The target was a bacterial HicA family toxin from a type II toxin-antitoxin system.

Target sequence: MTSVEKLFDRFLNCPSGLRYVEIERVLIYVGFQKILAKGSHVKFKHCNLKSDLIIPVHGNDCKSFYKIYVAKIVKKLMYEKSKK

Starting nanobody, numbered sequentially along the chain: QVQLVESGGGLVQAGGSLRLSCAASGSVSDIIIMGWYRQAPGKQRELVAAILTNGLTNYADSVKGRFTISRDNAKNTVYLQMNSLKPGDTAVYYCNLNDLSGLRLATYWGQGTQVTVSS

A model of the two together, with the target as the first chain:
């Protein structure tokens, strides 16, 4: 299992245990594109989502609240892609 | 479509309490997050509190310990219990939610309810 695959498994099982940089790596792995990195907010776009994903980041981390929120969106995205 | 209706605002003396309610109606699919924002005259809208489906909460530092957010998932309703109110809490309070229906992430806002805290 590759390091990014191990990271993705951790993200799915316990997103609050990841640092922000690890969350970002997962988002890029699943197809998000980082668009804005100014101030305390980071914006991500995905071709399968109509609205952008916005994560408040302070210092080099974000609150577990947003890690869990992001994980719910990614899980839903994976579920919808697996359907016809 | 989802429609949000806030209630419970009003005029209260400093040190008093208010309880805000916001009910989501319409075609509710997958409400991931609900929350409360506020906007005082001439100021930017700011987050007050937010809550996920599983009950995890996030509070602005300025209200921590005084305000409590909760949600009733069966009624698609979010509440904000506001204790120890200060004149600086005077603002229009807006209910907000993000609904994820299929691959469409949609944000809905209420019309707002006025909270006025007098000294």
């Amino acid at each position: 299992m590759t390091s990014v695959e191990k990271l993705f498994d951790r993200f799915l099982n316990c997103p609050s245990g990841l640092r922000y940089v690890e969350i970002e790596r997962v988002l890029i792995y699943v197809g998000f594109q980082k668009i804005l990195a100014k101030g305390s907010h980071v914006k991500f776009k995905h071709c399968n989502l109509k609205s952008d994903l916005i994560i408040p980041v302070h210092g080099n981390d974000c609150k577990s609240f947003y890690k869990i929120y992001v994980a719910k969106i990614v899980k839903k995205l994976m579920y919808e892609k697996s359907k016809k | 479509q989802v429609q949000l209706v806030e209630s419970g605002g009003g005029l209260v003396q400093a040190g008093g309490s208010l309880r805000l309610s916001c009910a989501a109606s319409g075609s509710v699919s997958d409400i991931i997050i609900m929350g409360w924002y506020r906007q005082a005259p001439g100021k930017q809208r700011e987050l007050v509190a937010a809550i996920l489906t599983n009950g995890l909460t996030n509070y602005a530092d300025s209200v921590k310990g005084r305000f409590t957010i909760s949600r009733d998932n069966a009624k698609n309703t979010v509440y904000l219990q506001m204790n120890s109110l200060k004149p600086g809490d005077t603002a229009v309070y807006y209910c907000n939610l993000n609904d994820l229906s299929g691959l469409r992430l949609a944000t809905y806002w209420g019309q707002g309810t006025q909270v006025t805290v007098s000294s």

All structures and binding effects described here came from computation, not from measurement.

## Variant 1: position 105

The first entry was leucine 105 to threonine, in the binder's CDR3; relative to the starting sequence, predicted binding deteriorated. Neither sequence could be placed reliably on the target, so no contacts explained the effect of this smaller, more polar side chain. The starting design remained the parent sequence.

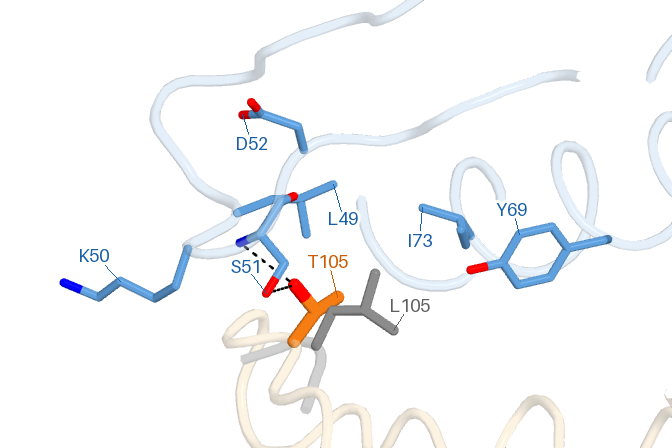
Leucine 105 to threonine near target Leu49, Lys50, Ser51, Asp52, Tyr69 and Ile73, with the old side chain gray, the new one orange and target residues blue. The close-ups each come from a single predicted structure, whose polar contacts are dashed; the discussion ignores those that don't recur across predictions.

## Variant 2: positions 52, 103 and 105

Swapping leucine 52 to tyrosine in CDR2, with leucine 103 to lysine and leucine 105 to serine in CDR3, left a weaker predicted binder. All three replacements made the loops more polar. The binding mode was still uncertain, so the loss could not be traced to any contact, and the parent sequence was kept.

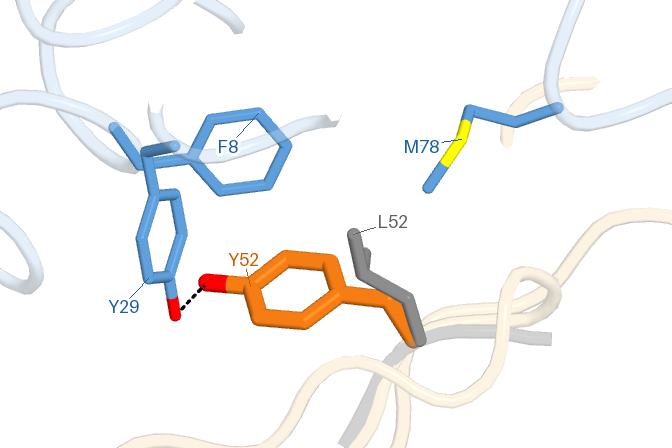
Leucine 52 to tyrosine with target Phe8, Tyr29 and Met78, the old binder laid onto the new pose.

## Variant 3: positions 98, 102 and 104

With asparagine 98 to glutamine, glycine 102 to aspartate and arginine 104 to lysine, all in CDR3, predicted binding improved. A credible complex appeared for the first time. The binder's Gln98 hydrogen-bonded to Tyr69 on the target's helical face. At a neighboring target loop, Lys50 formed a backbone hydrogen bond with the binder's Asp102 and lay against its Lys104.

Glutamine's longer reach may have helped, as may an acidic residue beside this lysine-rich target, but no replacement was tested alone. All three were carried forward as the new parent sequence.

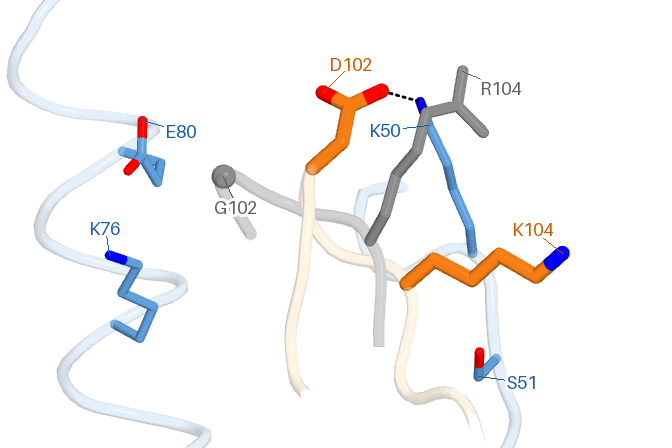
Arginine 104 to lysine and glycine 102 to aspartate, with target Lys50, Ser51, Lys76 and Glu80.

## Variant 4: position 56

As for leucine 56 to valine in CDR2, the variant was predicted to bind more tightly. Leucine had touched the target's Phe65 and Ile68, whereas valine met only Ile68. Elsewhere, the binder's Gln98 settled against target Tyr69, and its Asn58 lost a hydrogen bond to target Tyr66. The shorter hydrophobic side chain may have let the binder seat more comfortably, though these mixed changes did not clearly explain the gain. Val56 joined the parent sequence.

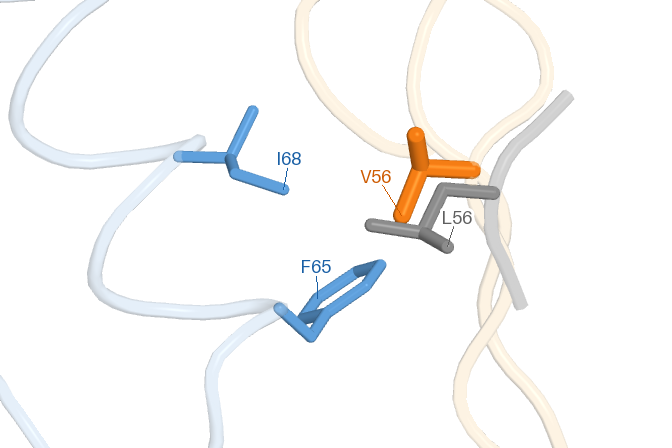
Leucine 56 to valine beside target Phe65 and Ile68.

## Variant 5: position 50

The next entry was alanine 50 to leucine in CDR2; against the parent sequence, computed binding deteriorated sharply. Alanine's methyl group had rested on the target's Phe65, and with leucine the complex was no longer well defined. There was probably too little room beside the ring for a larger side chain, even a hydrophobic one. Ala50 stayed.

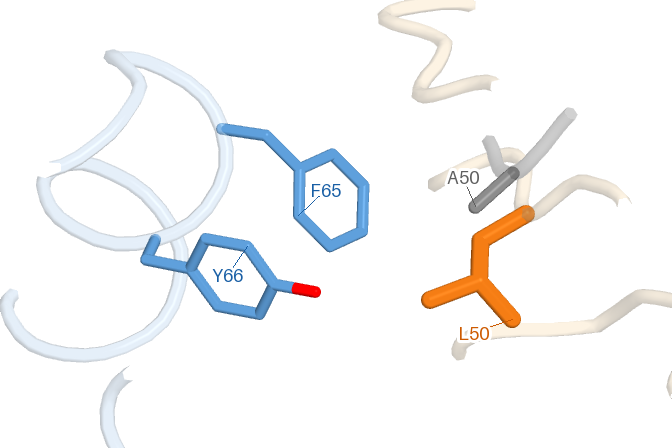
Alanine 50 to leucine beside target Phe65 and Tyr66.

## Variant 6: positions 32, 58 and 103

Exchanging isoleucine 32 to histidine in CDR1, asparagine 58 to aspartate in CDR2 and leucine 103 to arginine in CDR3 produced a much weaker predicted binder. In the parent sequence, Ile32 had touched target Tyr69, and Asn58 had hydrogen-bonded to target Lys63 while lying against Phe65. Leu103 had met the target's Leu77 and Glu80 and paired its backbone with that of Lys50.

The variant had no dependable placement. Polar or charged groups at hydrophobic contacts were a plausible cause, but the three effects could not be separated. None was kept.

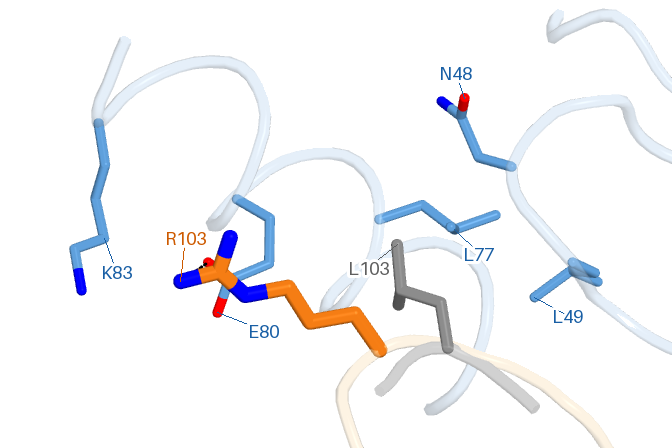
Leucine 103 to arginine with target Asn48, Leu49, Leu77, Glu80 and Lys83.

## Variant 7: position 32

With isoleucine 32 to valine in CDR1, predicted binding weakened greatly. Isoleucine had leaned on the target's Tyr69, and the valine variant could not be docked with confidence. The two side chains differ by a single carbon, which suggested that this site depended on isoleucine's exact reach and shape. The parent sequence stood.

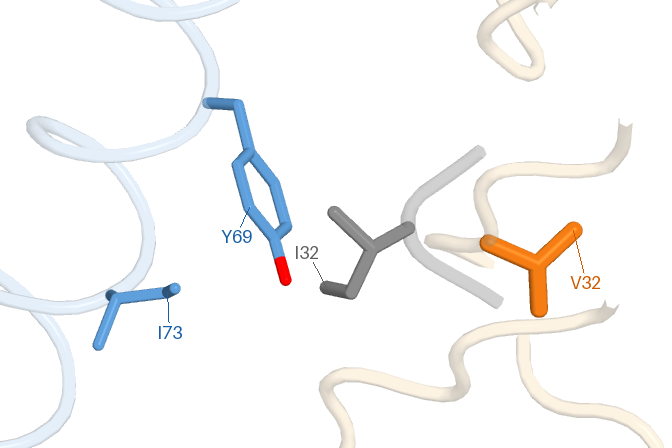
Isoleucine 32 to valine beside target Tyr69 and Ile73.

## Variant 8: position 103

In the case of leucine 103 to tryptophan in CDR3, the modelled binder held the target more loosely. Tryptophan kept the contact with target Glu80 but lost both Leu77 and the backbone pairing with Lys50. The bulky ring probably shifted CDR3 away from the target loop. A restored hydrogen bond from binder Asn58 to target Tyr66, and a new contact from binder Leu100 to target Ile73, did not compensate. Leu103 was retained.

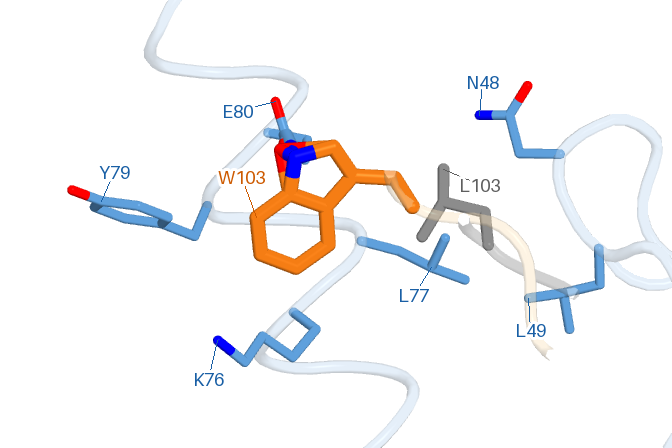
Leucine 103 to tryptophan among target Asn48, Leu49, Lys76, Leu77, Tyr79 and Glu80.

## Variant 9: position 33

The entry for isoleucine 33 to leucine, in CDR1, showed a large improvement in predicted binding over the parent sequence. Both side chains lay against the target's Phe65 and Tyr69. The binder's Asn58 regained its hydrogen bond to target Tyr66 and its Leu100 reached target Ile73, while its Lys104 stopped resting on target Lys50.

The same gains had appeared in variant 8, so they were unlikely to be the whole explanation. Leucine branches farther from the backbone than isoleucine and may have fitted the two aromatic rings better. This variant became the parent sequence.

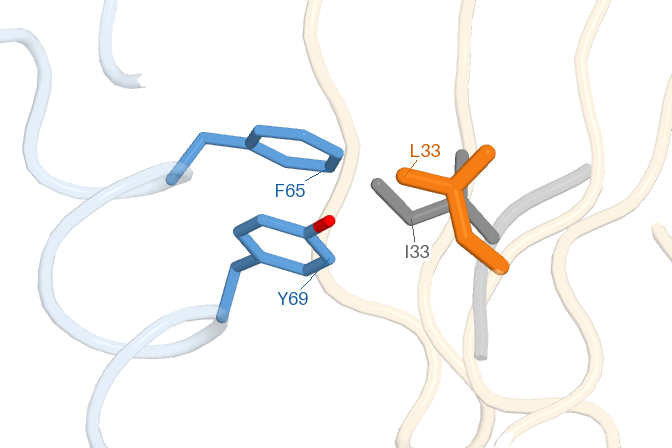
Isoleucine 33 to leucine beside target Phe65 and Tyr69.

## Variant 10: positions 100, 102 and 105

Swapping leucine 100 to tyrosine, aspartate 102 to serine and leucine 105 to valine, all in CDR3, left a binder expected to be weaker. Tyr100 kept target Lys76 and gained packing and a hydrogen bond with Glu80, but gave up Ile73. Ser102 formed a backbone hydrogen bond with target Lys50, which aspartate had only grazed. Val105 kept target Ile73 and the backbone bond to Ser51 but no longer reached Leu49.

The binder's Leu103 also lost target Asn48, Leu49 and Lys76. Despite some new contacts elsewhere, the set seemed to trade hydrophobic fit for hydrogen bonds at a net cost, and it was dropped.

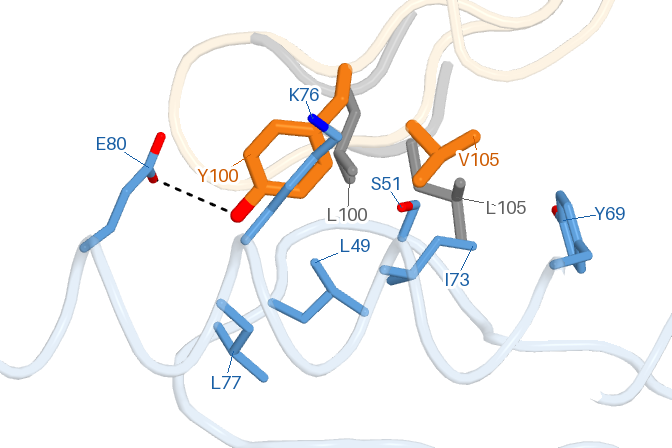
Leucine 105 to valine and leucine 100 to tyrosine, with target Leu49, Ser51, Tyr69, Ile73, Lys76, Leu77 and Glu80.

## Variant 11: positions 33, 58 and 102

With leucine 33 to lysine in CDR1, asparagine 58 to isoleucine in CDR2 and aspartate 102 to phenylalanine in CDR3, computed binding fell steeply. No trustworthy complex remained. Lysine would have brought a charge against the target's Phe65 and Tyr69, and isoleucine could not make asparagine's hydrogen bonds to target Lys63 and Tyr66. Phenylalanine replaced a residue that had only brushed target Lys50. Their separate contributions were unknown, and the parent sequence was kept.

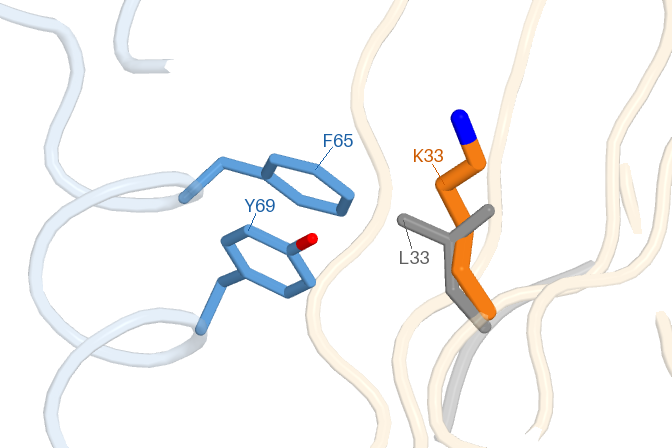
Leucine 33 to lysine with target Phe65 and Tyr69, the variant laid onto the earlier design's pose.

## Variant 12: positions 33, 54 and 104

Regarding leucine 33 to glutamine in CDR1, asparagine 54 to aspartate in CDR2 and lysine 104 to arginine in CDR3, the variant was predicted to bind far more loosely. Its position on the target became uncertain. In the parent sequence, Asn54 had only skimmed target Ile68, and Lys104 had held target Ser51 through backbone hydrogen bonds. As in variant 11, a polar residue had displaced Leu33 from the aromatic patch, a likely cause although it was not isolated. The replacements were discarded.

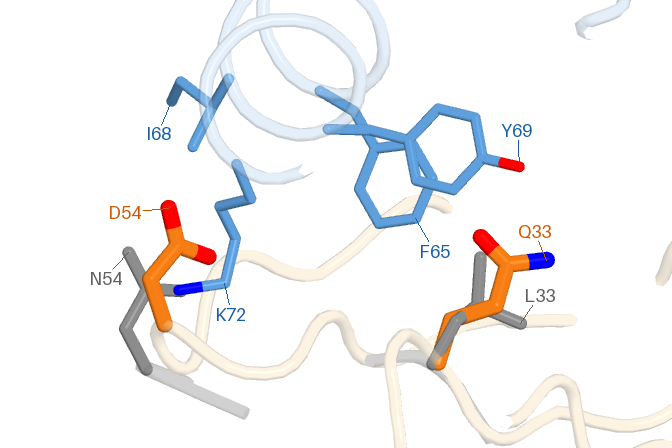
Asparagine 54 to aspartate and leucine 33 to glutamine with target Phe65, Ile68, Tyr69 and Lys72, the variant laid onto the earlier design's pose.

## Variant 13: position 103

Leucine 103 to tyrosine in CDR3 came next; compared with the parent sequence, predicted binding deteriorated. Leucine had by then nestled among the target's Asn48, Leu49, Lys76, Leu77 and Glu80. Tyrosine preserved the backbone pairing with target Lys50 and added hydrogen bonds to the backbone of Glu80 and Lys81, but lost Leu49 and Lys76. The binder's Ile32 also slipped off target Ile73. As with tryptophan, an aromatic ring appeared to fit this site less well than leucine, which was kept.

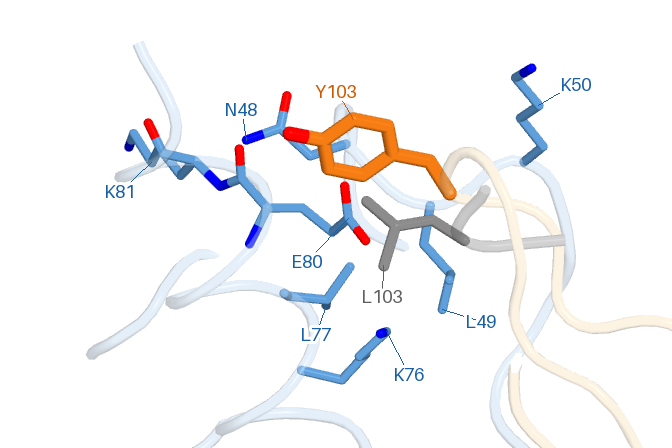
Leucine 103 to tyrosine among target Asn48, Leu49, Lys50, Lys76, Leu77, Glu80 and Lys81.

## Variant 14: position 52

Changing leucine 52 to proline in CDR2 left a far weaker binder in the predictions. Leucine had spanned the target's Phe65, Ile68 and Tyr69, and the proline variant found no convincing binding mode. Proline has less reach and constrains the backbone, so it may have both uncovered this hydrophobic patch and distorted the loop. Leu52 stayed.

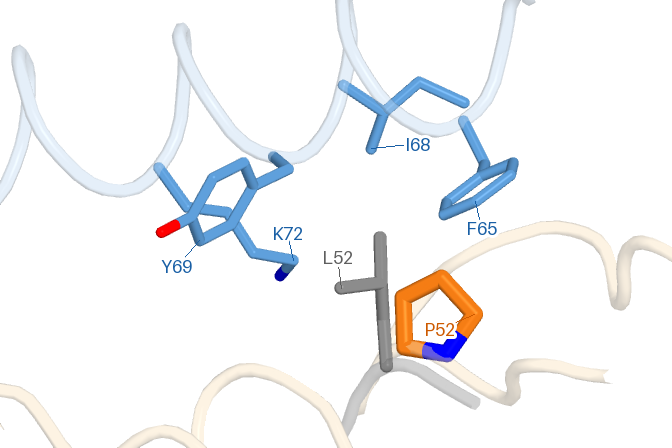
Leucine 52 to proline with target Phe65, Ile68, Tyr69 and Lys72.

## Variant 15: position 103

With leucine 103 to serine in CDR3, modelled binding weakened. Serine kept the backbone pairing with target Lys50 and hydrogen-bonded to Glu80 and the backbone of Asn48, but all of leucine's packing was gone. The binder's Ile32 and Leu100 both lost target Ile73, although Asp30 and Ile32 gained contact with target Lys76. Together with the aromatic variants, this pointed to a site suited to a medium-sized aliphatic side chain. The parent sequence was unchanged.

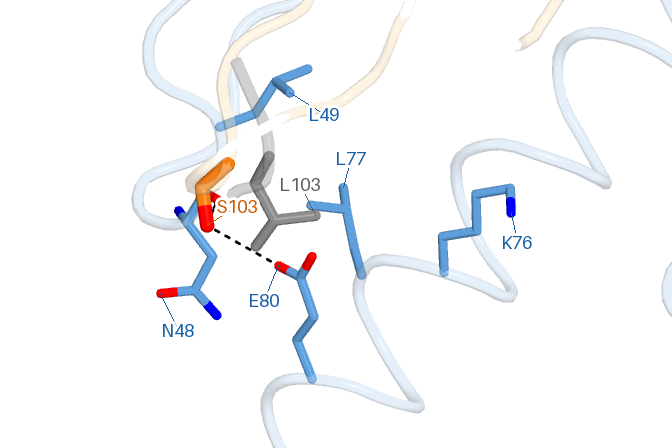
Leucine 103 to serine among target Asn48, Leu49, Lys76, Leu77 and Glu80.

## Variant 16: position 32

As for isoleucine 32 to phenylalanine in CDR1, the variant was expected to bind much more loosely. Phenylalanine touched the same target residues as isoleucine had, Tyr69, Lys72 and Ile73. The only loss was the contact between binder Val56 and target Phe65, which hardly explained so large a drop. Since the smaller valine had also fared badly, close shape matching seemed to matter more here than hydrophobicity alone. Ile32 was retained.

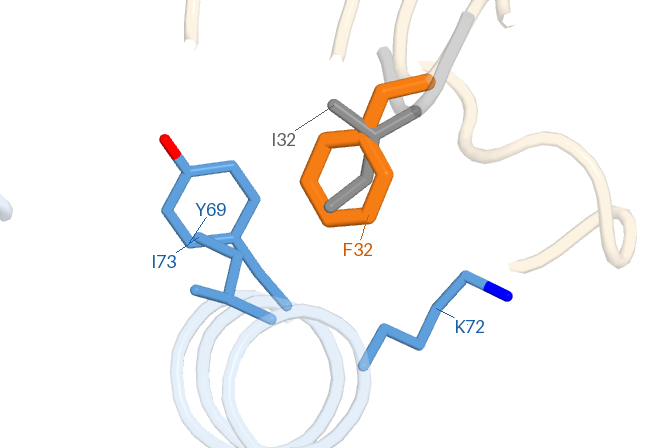
Isoleucine 32 to phenylalanine beside target Tyr69, Lys72 and Ile73.

## Variant 17: positions 58, 59 and 100

This entry combined asparagine 58 to lysine and tyrosine 59 to glycine in CDR2 with leucine 100 to isoleucine in CDR3; relative to the parent sequence, predicted binding deteriorated severely. Lys58 lay against the target's Phe65 and Tyr66, but lost asparagine's hydrogen bonds and put a positive charge near target Lys63. Gly59 lacked the backbone hydrogen bond that tyrosine had made with that lysine.

Ile100 kept target Ile73 and Lys76 and added Leu49, which binder Leu103 lost. Binder Asp102 gained a salt bridge with target Lys50. The disruption around Lys63 was the likeliest cause of the decline, though unproven, and nothing was carried forward.

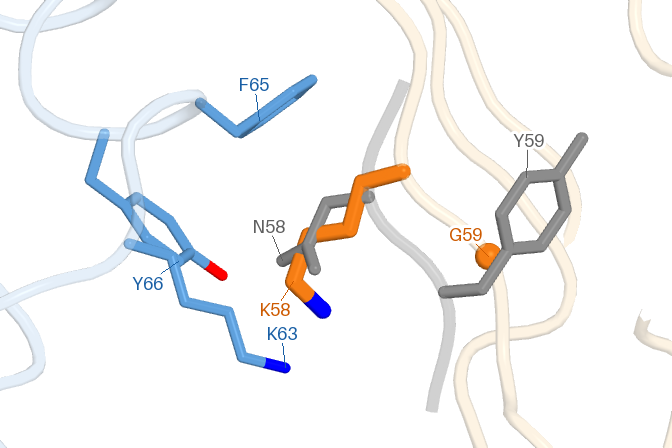
Asparagine 58 to lysine and tyrosine 59 to glycine, with target Lys63, Phe65 and Tyr66.

## Variant 18: position 102

Swapping aspartate 102 to glutamate in CDR3 gave a weaker predicted binder. Both acids made only glancing contact with target Lys50, so the extra length brought no salt bridge. The binder's Thr53 gained a hydrogen bond to target Lys72 and its Lys104 met target Lys50, while its Ile32 lost target Ile73. That hydrophobic loss may have mattered, but the contacts at position 102 did not account for the result. Asp102 stayed.

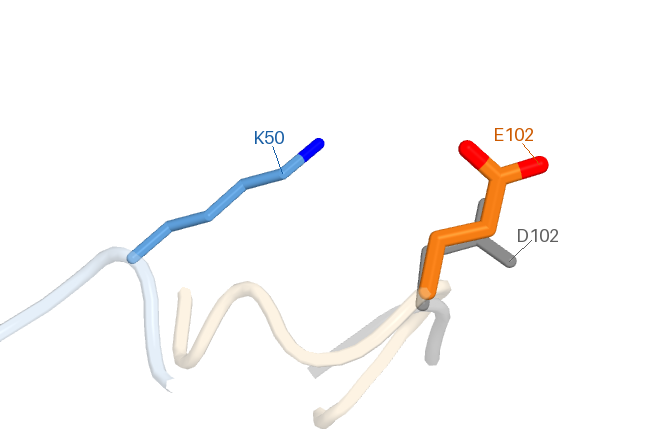
Aspartate 102 to glutamate near target Lys50.

## Variant 19: position 58

With asparagine 58 to glycine in CDR2, predicted binding weakened markedly. The hydrogen bonds to the target's Lys63 and Tyr66 disappeared, and contact with Phe65 became marginal. A salt bridge from binder Asp61 to target Lys63 and a hydrogen bond from binder Thr53 to target Lys72 did not make up for this. Changed alone, Asn58 emerged as a probable anchor, its amide able to donate and accept hydrogen bonds at the edge of the aromatic patch. The parent sequence was kept.

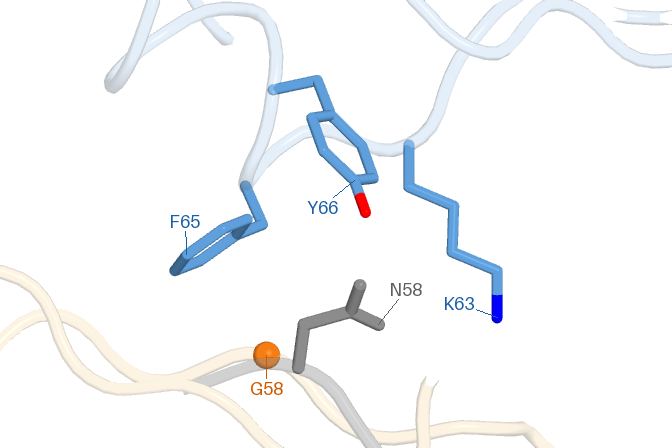
Asparagine 58 to glycine with target Lys63, Phe65 and Tyr66.

## The resulting design

The best design was variant 9, which had a confidently modelled interface and was predicted to bind far better than the start. It carried isoleucine 33 to leucine, leucine 56 to valine, asparagine 98 to glutamine, glycine 102 to aspartate and arginine 104 to lysine.

Final sequence: QVQLVESGGGLVQAGGSLRLSCAASGSVSDIILMGWYRQAPGKQRELVAAILTNGVTNYADSVKGRFTISRDNAKNTVYLQMNSLKPGDTAVYYCNLQDLSDLKLATYWGQGTQVTVSS

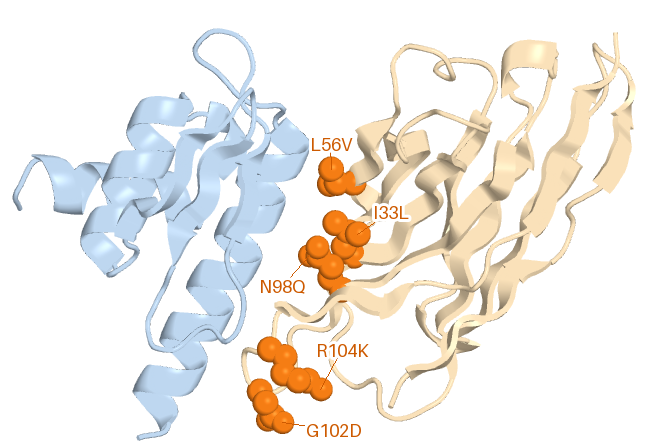
The whole final complex, with the target pale blue, the binder pale orange and the side chains that differ from the start shown as orange spheres.

## What the predictions favored

The predictions favored closely fitted aliphatic side chains over the target's helical patch of Phe65, Ile68, Tyr69 and Ile73. On the binder, that meant isoleucine at 32, leucine at 33 and 52, a small alanine at 50 and valine at 56. Polar contacts bordered this patch: binder Asn58 and the backbone of Tyr59 held target Lys63, Asn58 also bonded to target Tyr66, and Gln98 bonded to target Tyr69. Binder Asp30, which was never varied, formed a salt bridge with target Lys76.

In CDR3, the favored arrangement placed leucines at 100, 103 and 105 against the surface formed by target Leu49, Ile73, Lys76 and Leu77. The backbone of binder residues 103 to 105 hydrogen-bonded to target Lys50 and Ser51. At 102, aspartate was preferred to glutamate.

The predictions disfavored added bulk at 50, a smaller or larger side chain at 32, proline at 52, loss of the amide at 58, and aromatic or small polar residues at 103. Polar residues at 33 and a positive charge near target Lys63 also looked unfavorable, though they were tried only in combinations. Extra hydrogen bonds and salt bridges repeatedly failed to offset a loss of hydrophobic fit or of the Asn58 anchor.